# A nanobody against an AsnC family protein

The surface our binder covers is largely helical, with hydrophobic side chains lying among arginines. It belongs to an AsnC family protein from Actinomycetes, and our sequence may be just one domain of it.

The target: MVDTTTNDPNDPVGHLVALRAVAEARRDLDDREYFHVLQARALGVSWEGIASALGVSRQAVHRRFRRRIAGDALATS

The starting nanobody, 122 residues long: QVQLVESGGGLVQPGGSLRLSCAASGFTISSFFMGWYRQAPGKQRELVARFLIGGTPFYADSVKGRFTISGDNAKNTVYLQMNSLKPEDTAVYYCNAFREIDFDTDEALVYWGQGTQVTVSS

Modelled complex:
């Protein structure tokens, strides 16, 4: 769970802490999503099927996961 | 032709260890996501471990800390070291290789081995 609310609106450090928590939660969700996307692809699910499940366009899925997969390949070379 | 051949399965007592091997031919494993899946009778096939060689592996929660995936590019072989085995680990274990080819046409290369039986029983 991410808490984006601060108890003191004049405390900028509290907002930075909340933003770090949001970033960590977003990263965790992205990793879980990527895991399921790779699983689905390895089992023969089309990119169109993945896009439908995620509620986004096929172009959005292609752009995002093409970039992520290419980045992973470069990191291991 | 492309082939993945698993070996190293067998019967082992709870708490024991096994090392599975997956020898690949017809392609170079370093350019593929390599993984291990397992399927117990009456259950769906589930991912056990996956990685790009040299990258950070992913493990299913049920095996994290007990199983280790690794690779040897020179032998074109992937391994699964299985420690602290439990009866729940009993399954046919399959090697899998996966590589995206063309995002626009959904083209991908997917290869599966024939499987090797692991039985954990007292």
């Amino acid at each position: 769970m991410v808490d984006t609310t601060t108890n003191d609106p004049n405390d900028p450090v509290g907002h930075l802490v909340a933003l770090r928590a949001v970033a960590e939660a977003r990263r965790d969700l992205d990793d879980r999503e990527y895991f399921h996307v790779l699983q689905a692809r390895a089992l023969g699910v089309s990119w169109e099927g993945i896009a439908s499940a995620l509620g986004v366009s096929r172009q959005a899925v292609h752009r995002r996961f093409r970039r992520r997969i290419a980045g992973d390949a470069l990191a291991t070379s | 032709q492309v082939q993945l051949v698993e070996s190293g399965g067998g019967l082992v007592q709870p708490g024991g260890s096994l090392r599975l091997s997956c020898a690949a031919s017809g392609f170079t494993i370093s350019s593929f996501f390599m993984g291990w899946y397992r399927q117990a009778p009456g259950k769906q096939r589930e991912l056990v471990a996956r990685f790009l060689i040299g990258g950070t592996p992913f493990y299913a929660d049920s095996v994290k800390g007990r199983f280790t995936i690794s690779g040897d590019n020179a032998k074109n072989t992937v391994y699964l070291q299985m420690n602290s085995l439990k009866p729940e680990d009993t399954a046919v274990y399959y090697c899998n290789a996966f590589r995206e080819i063309d995002f626009d046409t959904d083209e991908a290369l997917v290869y599966w081995g024939q499987g090797t039986q692991v039985t954990v029983s007292s």

We number sequentially along each chain, without an antibody scheme. At the outset, the binder's CDR1, CDR2 and nearby framework lie around the target's Phe35, Leu38 and Gln39, while CDR3 reaches the target's Arg41, Trp47 and Arg58. Every structure and binding outcome here is a computer prediction rather than a measurement. Each round starts from the best design so far, which we call the parent.

1. Let's talk about arginine 50 to aspartate, in the binder's CDR2. It is predicted to help binding. Arg50 rests against the target's Leu38 and hydrogen-bonds to Gln39, whereas Asp50 only grazes Leu38. Some contacts fade elsewhere, but the binder's Leu47 gains a backbone hydrogen bond to Gln39, and its Ala60 meets the target's Phe35. A shorter side chain may let the framework settle closer. We keep Asp50.

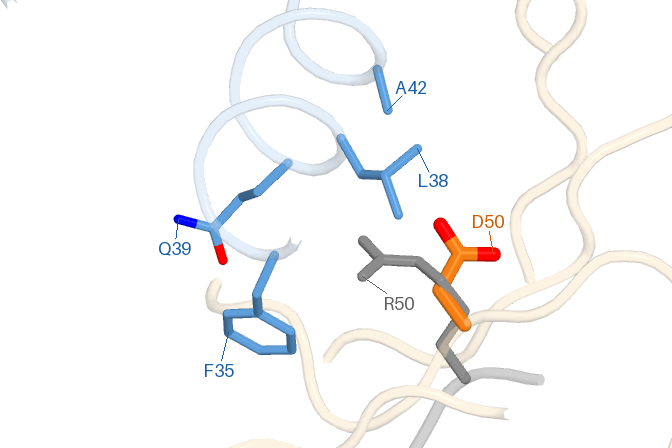
Arginine 50 to aspartate, with the old side chain gray, the new one orange, and target Phe35, Leu38, Gln39 and Ala42 blue. The close-ups each come from a single predicted structure, whose polar contacts are dashed; the text follows the consensus of the predictions, so the two can differ.

2. In the glycine 54 to asparagine variant, predicted recognition of the target is about equal to the parent's. This CDR2 glycine hydrogen-bonds through its backbone to the target's Thr76, while asparagine finds no consistent partner. That bond appears dispensable, and the parent stays.

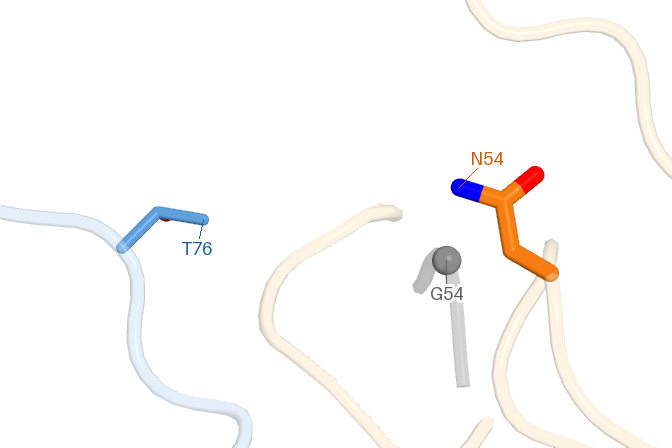
Glycine 54 to asparagine, beside target Thr76.

3. For the binder carrying glycine 54 to threonine and phenylalanine 103 to leucine, modelled association is disfavored relative to the parent. In CDR3, Phe103 sits against the target's Trp47, Arg58 and His62. Leucine may fill that space less well, but the variant cannot be placed reliably, and either change could be responsible. We keep neither.

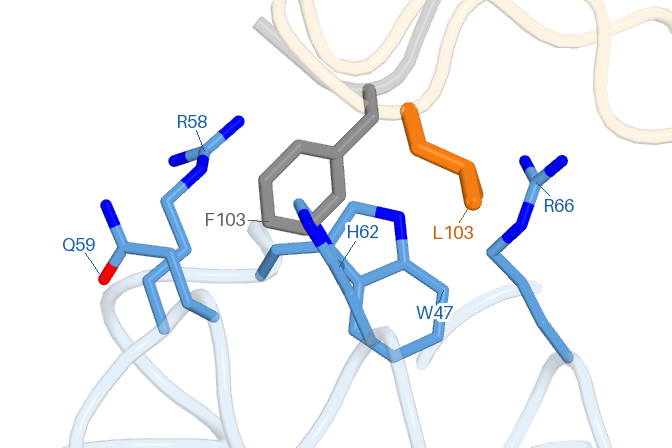
Phenylalanine 103 to leucine, near target Trp47, Arg58 and His62.

4. Introduced into the parent, aspartate 106 to tyrosine produces a large loss in predicted binding. This CDR3 aspartate touches the target's Ser46 and hydrogen-bonds to the backbone of Trp47, while its own backbone bonds to Arg41. The variant's placement is uncertain, but a bulky ring plausibly cannot replace a compact hydrogen-bond acceptor. Asp106 stays.

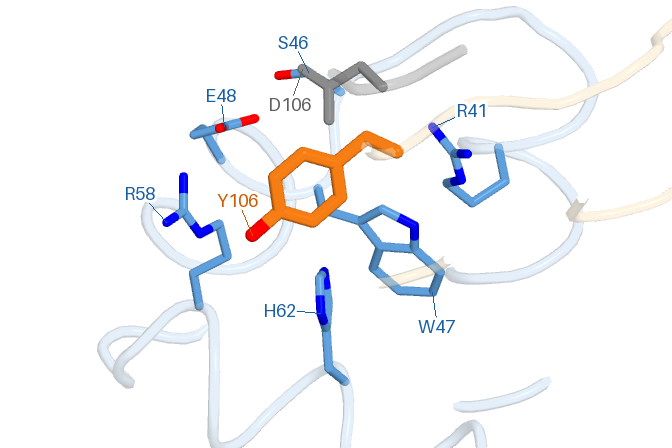
Aspartate 106 to tyrosine, with target Arg41, Ser46, Trp47 and Arg58.

5. Let's talk about phenylalanine 58 to isoleucine, in CDR2. It is expected to help binding. Both side chains lie against the target's Asp31, Tyr34 and Phe35, so the contacts alone don't explain the gain. Perhaps a branched aliphatic group fits this helix more comfortably than a ring. Ile58 joins the parent.

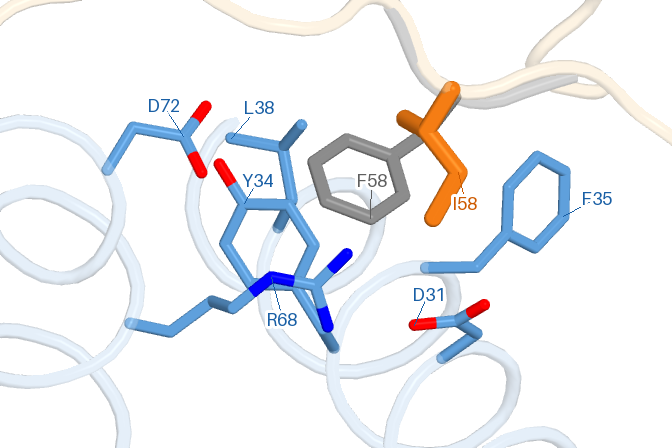
Phenylalanine 58 to isoleucine, beside target Asp31, Tyr34 and Phe35.

6. In the isoleucine 58 to valine variant, computed recognition roughly matches the parent's. One carbon smaller, valine still meets the target's Tyr34 and Phe35 but no longer reaches Asp31, suggesting that the aromatic neighbors matter more. We stay with isoleucine.

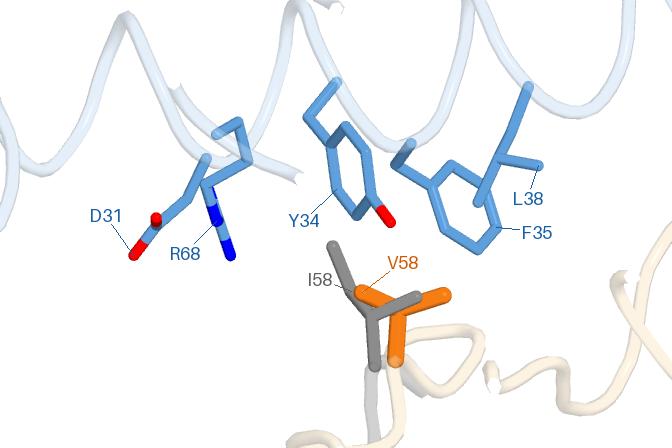
Isoleucine 58 to valine, beside target Asp31, Tyr34 and Phe35.

7. For the binder carrying threonine 56 to serine and asparagine 96 to leucine, predicted association is on par with the parent. In CDR2, threonine skims the target's Asp72, and serine skims both Asp72 and Thr76. In CDR3, leucine turns a glancing contact with the target's Ala42 into closer packing. The pair brings no net benefit, so we leave it behind.

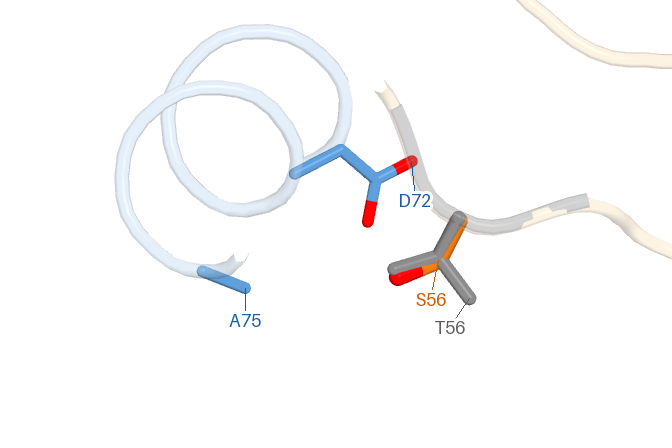
Threonine 56 to serine, near target Asp72 and Ala75.

8. Introduced together, glutamate 100 to serine and aspartate 106 to serine produce a large loss in modelled binding. In the parent's CDR3, Glu100 forms a salt bridge with the target's Arg41, Asp106 forms one with the target's Arg58, and both hydrogen-bond to its Trp47. The variant has no dependable placement. Losing both charges is a likely cause, though we cannot apportion the damage. Both acids stay.

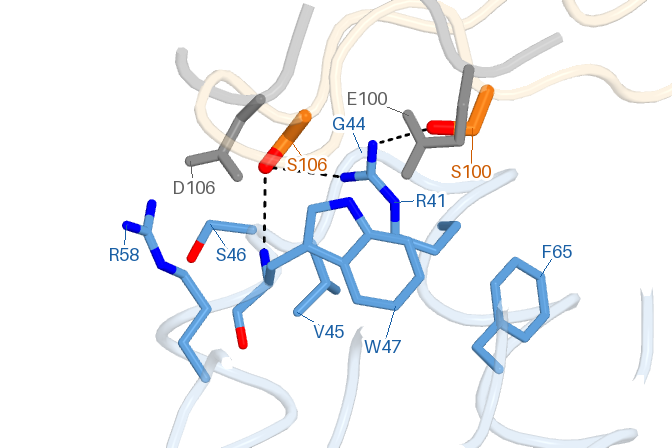
Glutamate 100 and aspartate 106 each to serine, with target Arg41, Trp47 and Arg58.

9. Let's talk about phenylalanine 98 to glycine, with glutamate 100 to tyrosine. The pair is predicted to hurt binding badly. In CDR3, Phe98 covers the target's Arg41 and Ala42. Glycine has no side chain to do that, and tyrosine has no charge to pair with Arg41. Either could matter, and we have no trustworthy complex to inspect. The parent stands.

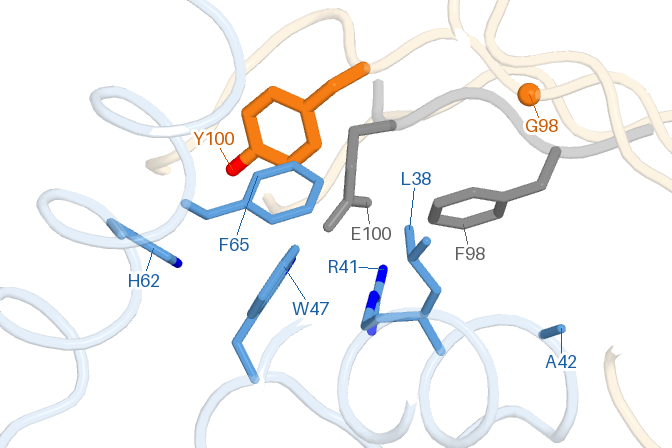
Phenylalanine 98 to glycine and glutamate 100 to tyrosine, near target Arg41, Ala42 and Trp47.

10. In the valine 110 to isoleucine variant, expected recognition is essentially the parent's. The longer CDR3 side chain rests on the target's Ala42, which valine hardly reaches. As in round 7, extra contact with this alanine brings no evident reward, and we retain valine.

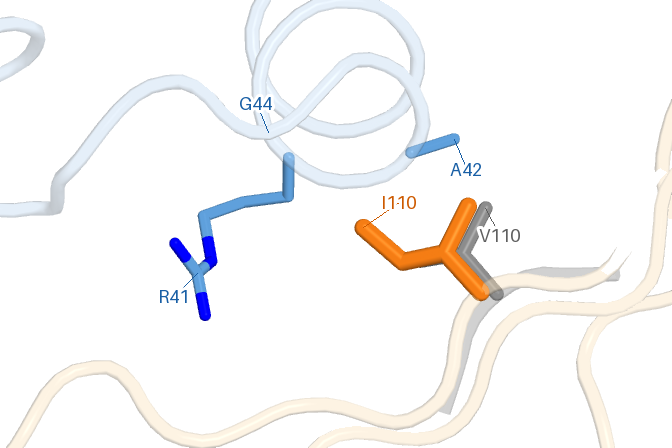
Valine 110 to isoleucine, beside target Arg41, Ala42 and Gly44.

11. For the binder carrying glutamate 107 to aspartate, computed association is level with the parent. Either acid at this CDR3 position only brushes the target's Arg41. The binder's Glu100 loses its hydrogen bond to the target's Trp47, apparently at little cost. We keep the parent.

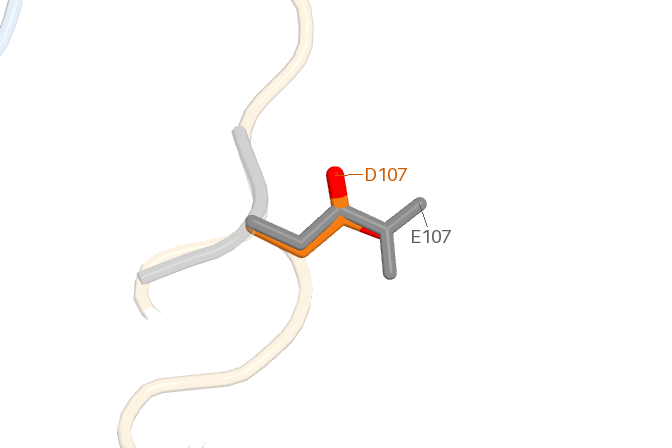
Glutamate 107 to aspartate, with no target residue close enough to draw.

12. Introduced into the parent, phenylalanine 103 to asparagine and aspartate 106 to glycine produce a steep drop in predicted binding. We give up both the ring lying against the target's Trp47 and His62 and the charge paired with its Arg58. Glycine may also loosen the loop, although the variant's binding geometry is unresolved. Neither change goes forward.

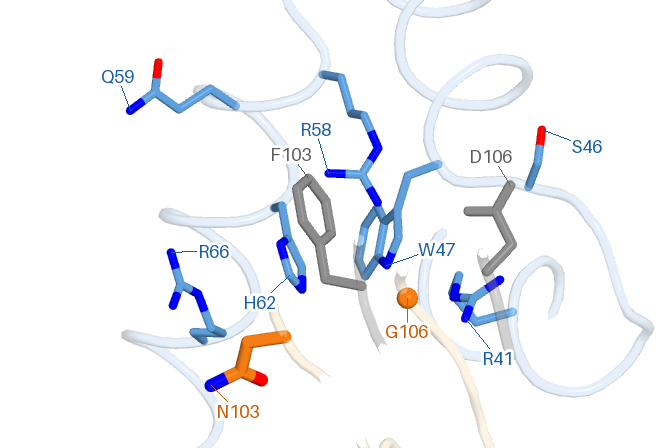
Phenylalanine 103 to asparagine and aspartate 106 to glycine, with target Trp47, Arg58 and His62.

13. Let's talk about aspartate 50 to phenylalanine. It hurts predicted binding. Both residues contact the target's Leu38, but the binder shifts, and its Phe33 loses touch with the target's Phe65. Since arginine also fares worse than aspartate here, bulk may be the shared problem, though a preference for negative charge is possible too. Asp50 stays.

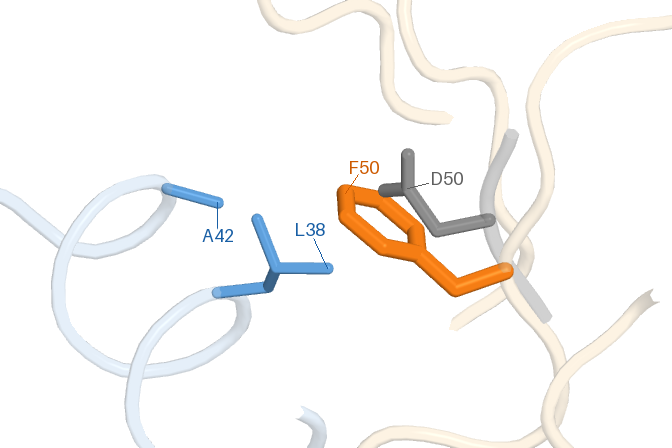
Aspartate 50 to phenylalanine, beside target Leu38 and Ala42.

14. In the variant with phenylalanine 103 to glutamate and aspartate 106 to arginine, modelled recognition is far poorer than in the parent. No convincing complex emerges. Judging from the parent, we put a charge where a ring meets the target's Trp47, and a positive side chain beside its Arg58, which probably repels it. We discard both.

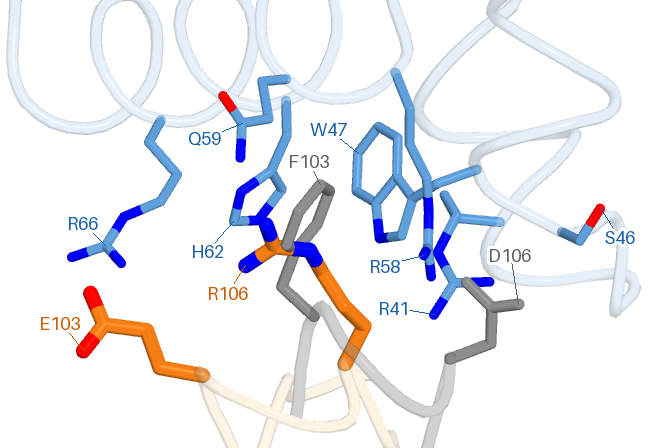
Phenylalanine 103 to glutamate and aspartate 106 to arginine, laid onto the parent's pose near target Trp47, Arg58 and His62.

15. For the binder carrying glutamate 100 to tyrosine alone, predicted association is strongly disfavored. The variant cannot be positioned with confidence, but tyrosine cannot preserve the salt bridge to the target's Arg41 and may crowd Trp47. This change could thus account for round 9 by itself, leaving the importance of the binder's Phe98 open. We keep glutamate.

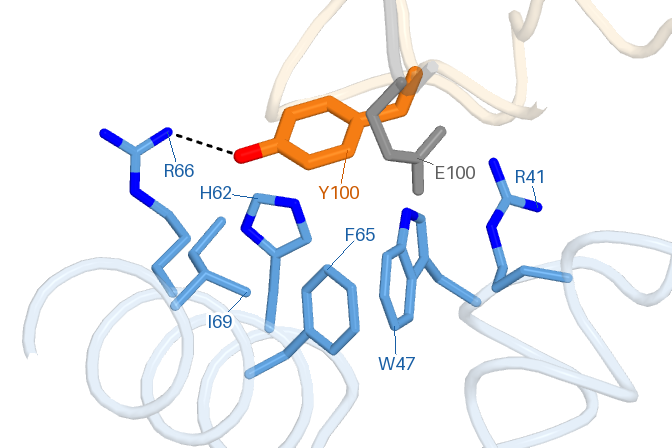
Glutamate 100 to tyrosine, near target Arg41, Trp47 and Phe65.

16. Introduced together, glycine 55 to arginine and aspartate 104 to glutamate produce a gain in computed binding. In CDR2, Gly55 scarcely meets the target's Asp72, whereas arginine reaches out to hydrogen-bond with the backbone of the target's Ile69. In CDR3, position 104 keeps its backbone bond to the target's Arg58, while Glu100 loses its bond to the target's Trp47. The arginine is a tempting explanation, but neither change is tested alone. Both enter the parent.

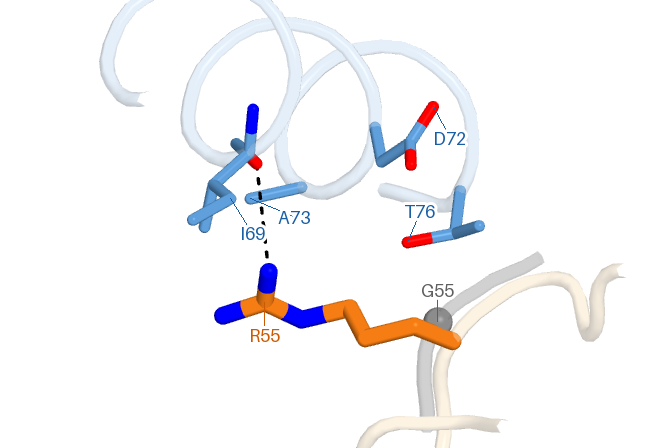
Glycine 55 to arginine, with target Ile69, Asp72, Ala73 and Thr76.

17. Let's talk about glutamate 100 to glutamine. It is predicted to hurt binding. Glutamine still leans on the target's Trp47, but the salt bridge with Arg41 becomes an ordinary hydrogen bond, and rearranged contacts at the binder's Arg55 and Phe103 don't compensate. With shape nearly unchanged, this points to the charge itself. Glu100 stays.

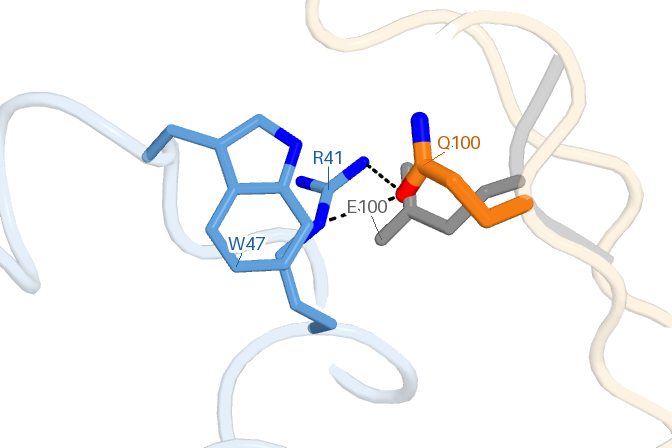
Glutamate 100 to glutamine, beside target Arg41 and Trp47.

18. In the variant with phenylalanine 33 to asparagine and phenylalanine 103 to tryptophan, predicted recognition improves over the parent. In CDR1, Asn33 still touches the target's Leu38 but trades packing against Phe65 and Ile69 for hydrogen bonds to Tyr34 and the Ala70 backbone. Trp103 stays against the target's Trp47 and His62, exchanges packing on Arg58 for Phe65 and Arg66, and adds a backbone bond to His62. The binder's Arg55 also switches to the backbone of the target's Arg67. The broader ring, the new polar bonds, or both may contribute, and we keep the pair.

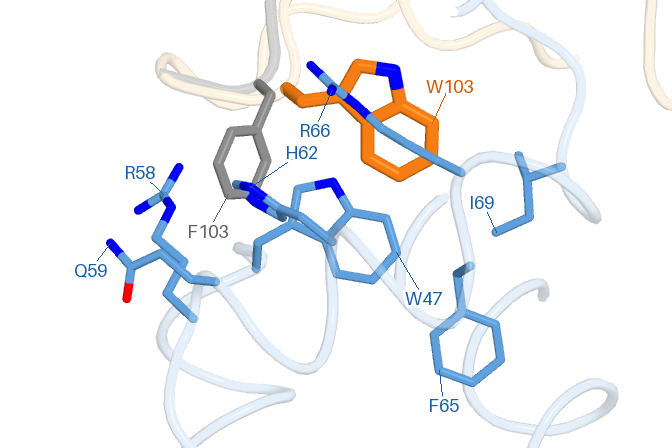
Phenylalanine 103 to tryptophan, among target Trp47, His62, Phe65 and Arg66.

That gives us the best design overall: QVQLVESGGGLVQPGGSLRLSCAASGFTISSFNMGWYRQAPGKQRELVADFLIGRTPIYADSVKGRFTISGDNAKNTVYLQMNSLKPEDTAVYYCNAFREIDWETDEALVYWGQGTQVTVSS

It carries Asn33, Asp50, Arg55, Ile58, Trp103 and Glu104. Its predicted binding is far better than the starting design's, with moderate confidence in the modelled interface.

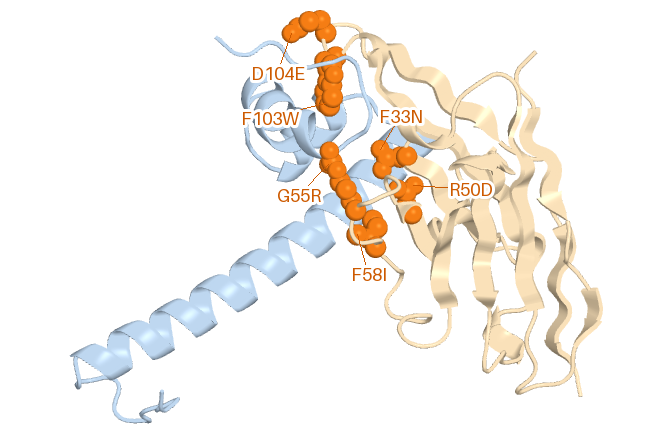
The whole final complex, with the target pale blue, the binder pale orange, and side chains that differ from the start as orange spheres.

So what does this target want? The predictions favor a CDR3 with two acids flanking a large aromatic residue: glutamate at 100 for the target's Arg41, aspartate at 106 for its Arg58 and Trp47 backbone, and phenylalanine or tryptophan at 103 against its Trp47 and His62. Single changes support the two acids, while the case for the ring rests on paired changes.

In CDR2, they favor a short side chain, here aspartate, at 50 beside the target's Leu38, and isoleucine or valine at 58 against its Tyr34 and Phe35. The binder's Asn33 and Arg55 offer hydrogen bonds to the target's backbone, though each, like Glu104, is favored only as part of a pair.

The predictions argue against bulk at binder position 50, against giving up the acid at 100 or 106, and, more tentatively, against removing the ring at 103. They are largely indifferent to the modest changes tried at 56, 96, 107 and 110.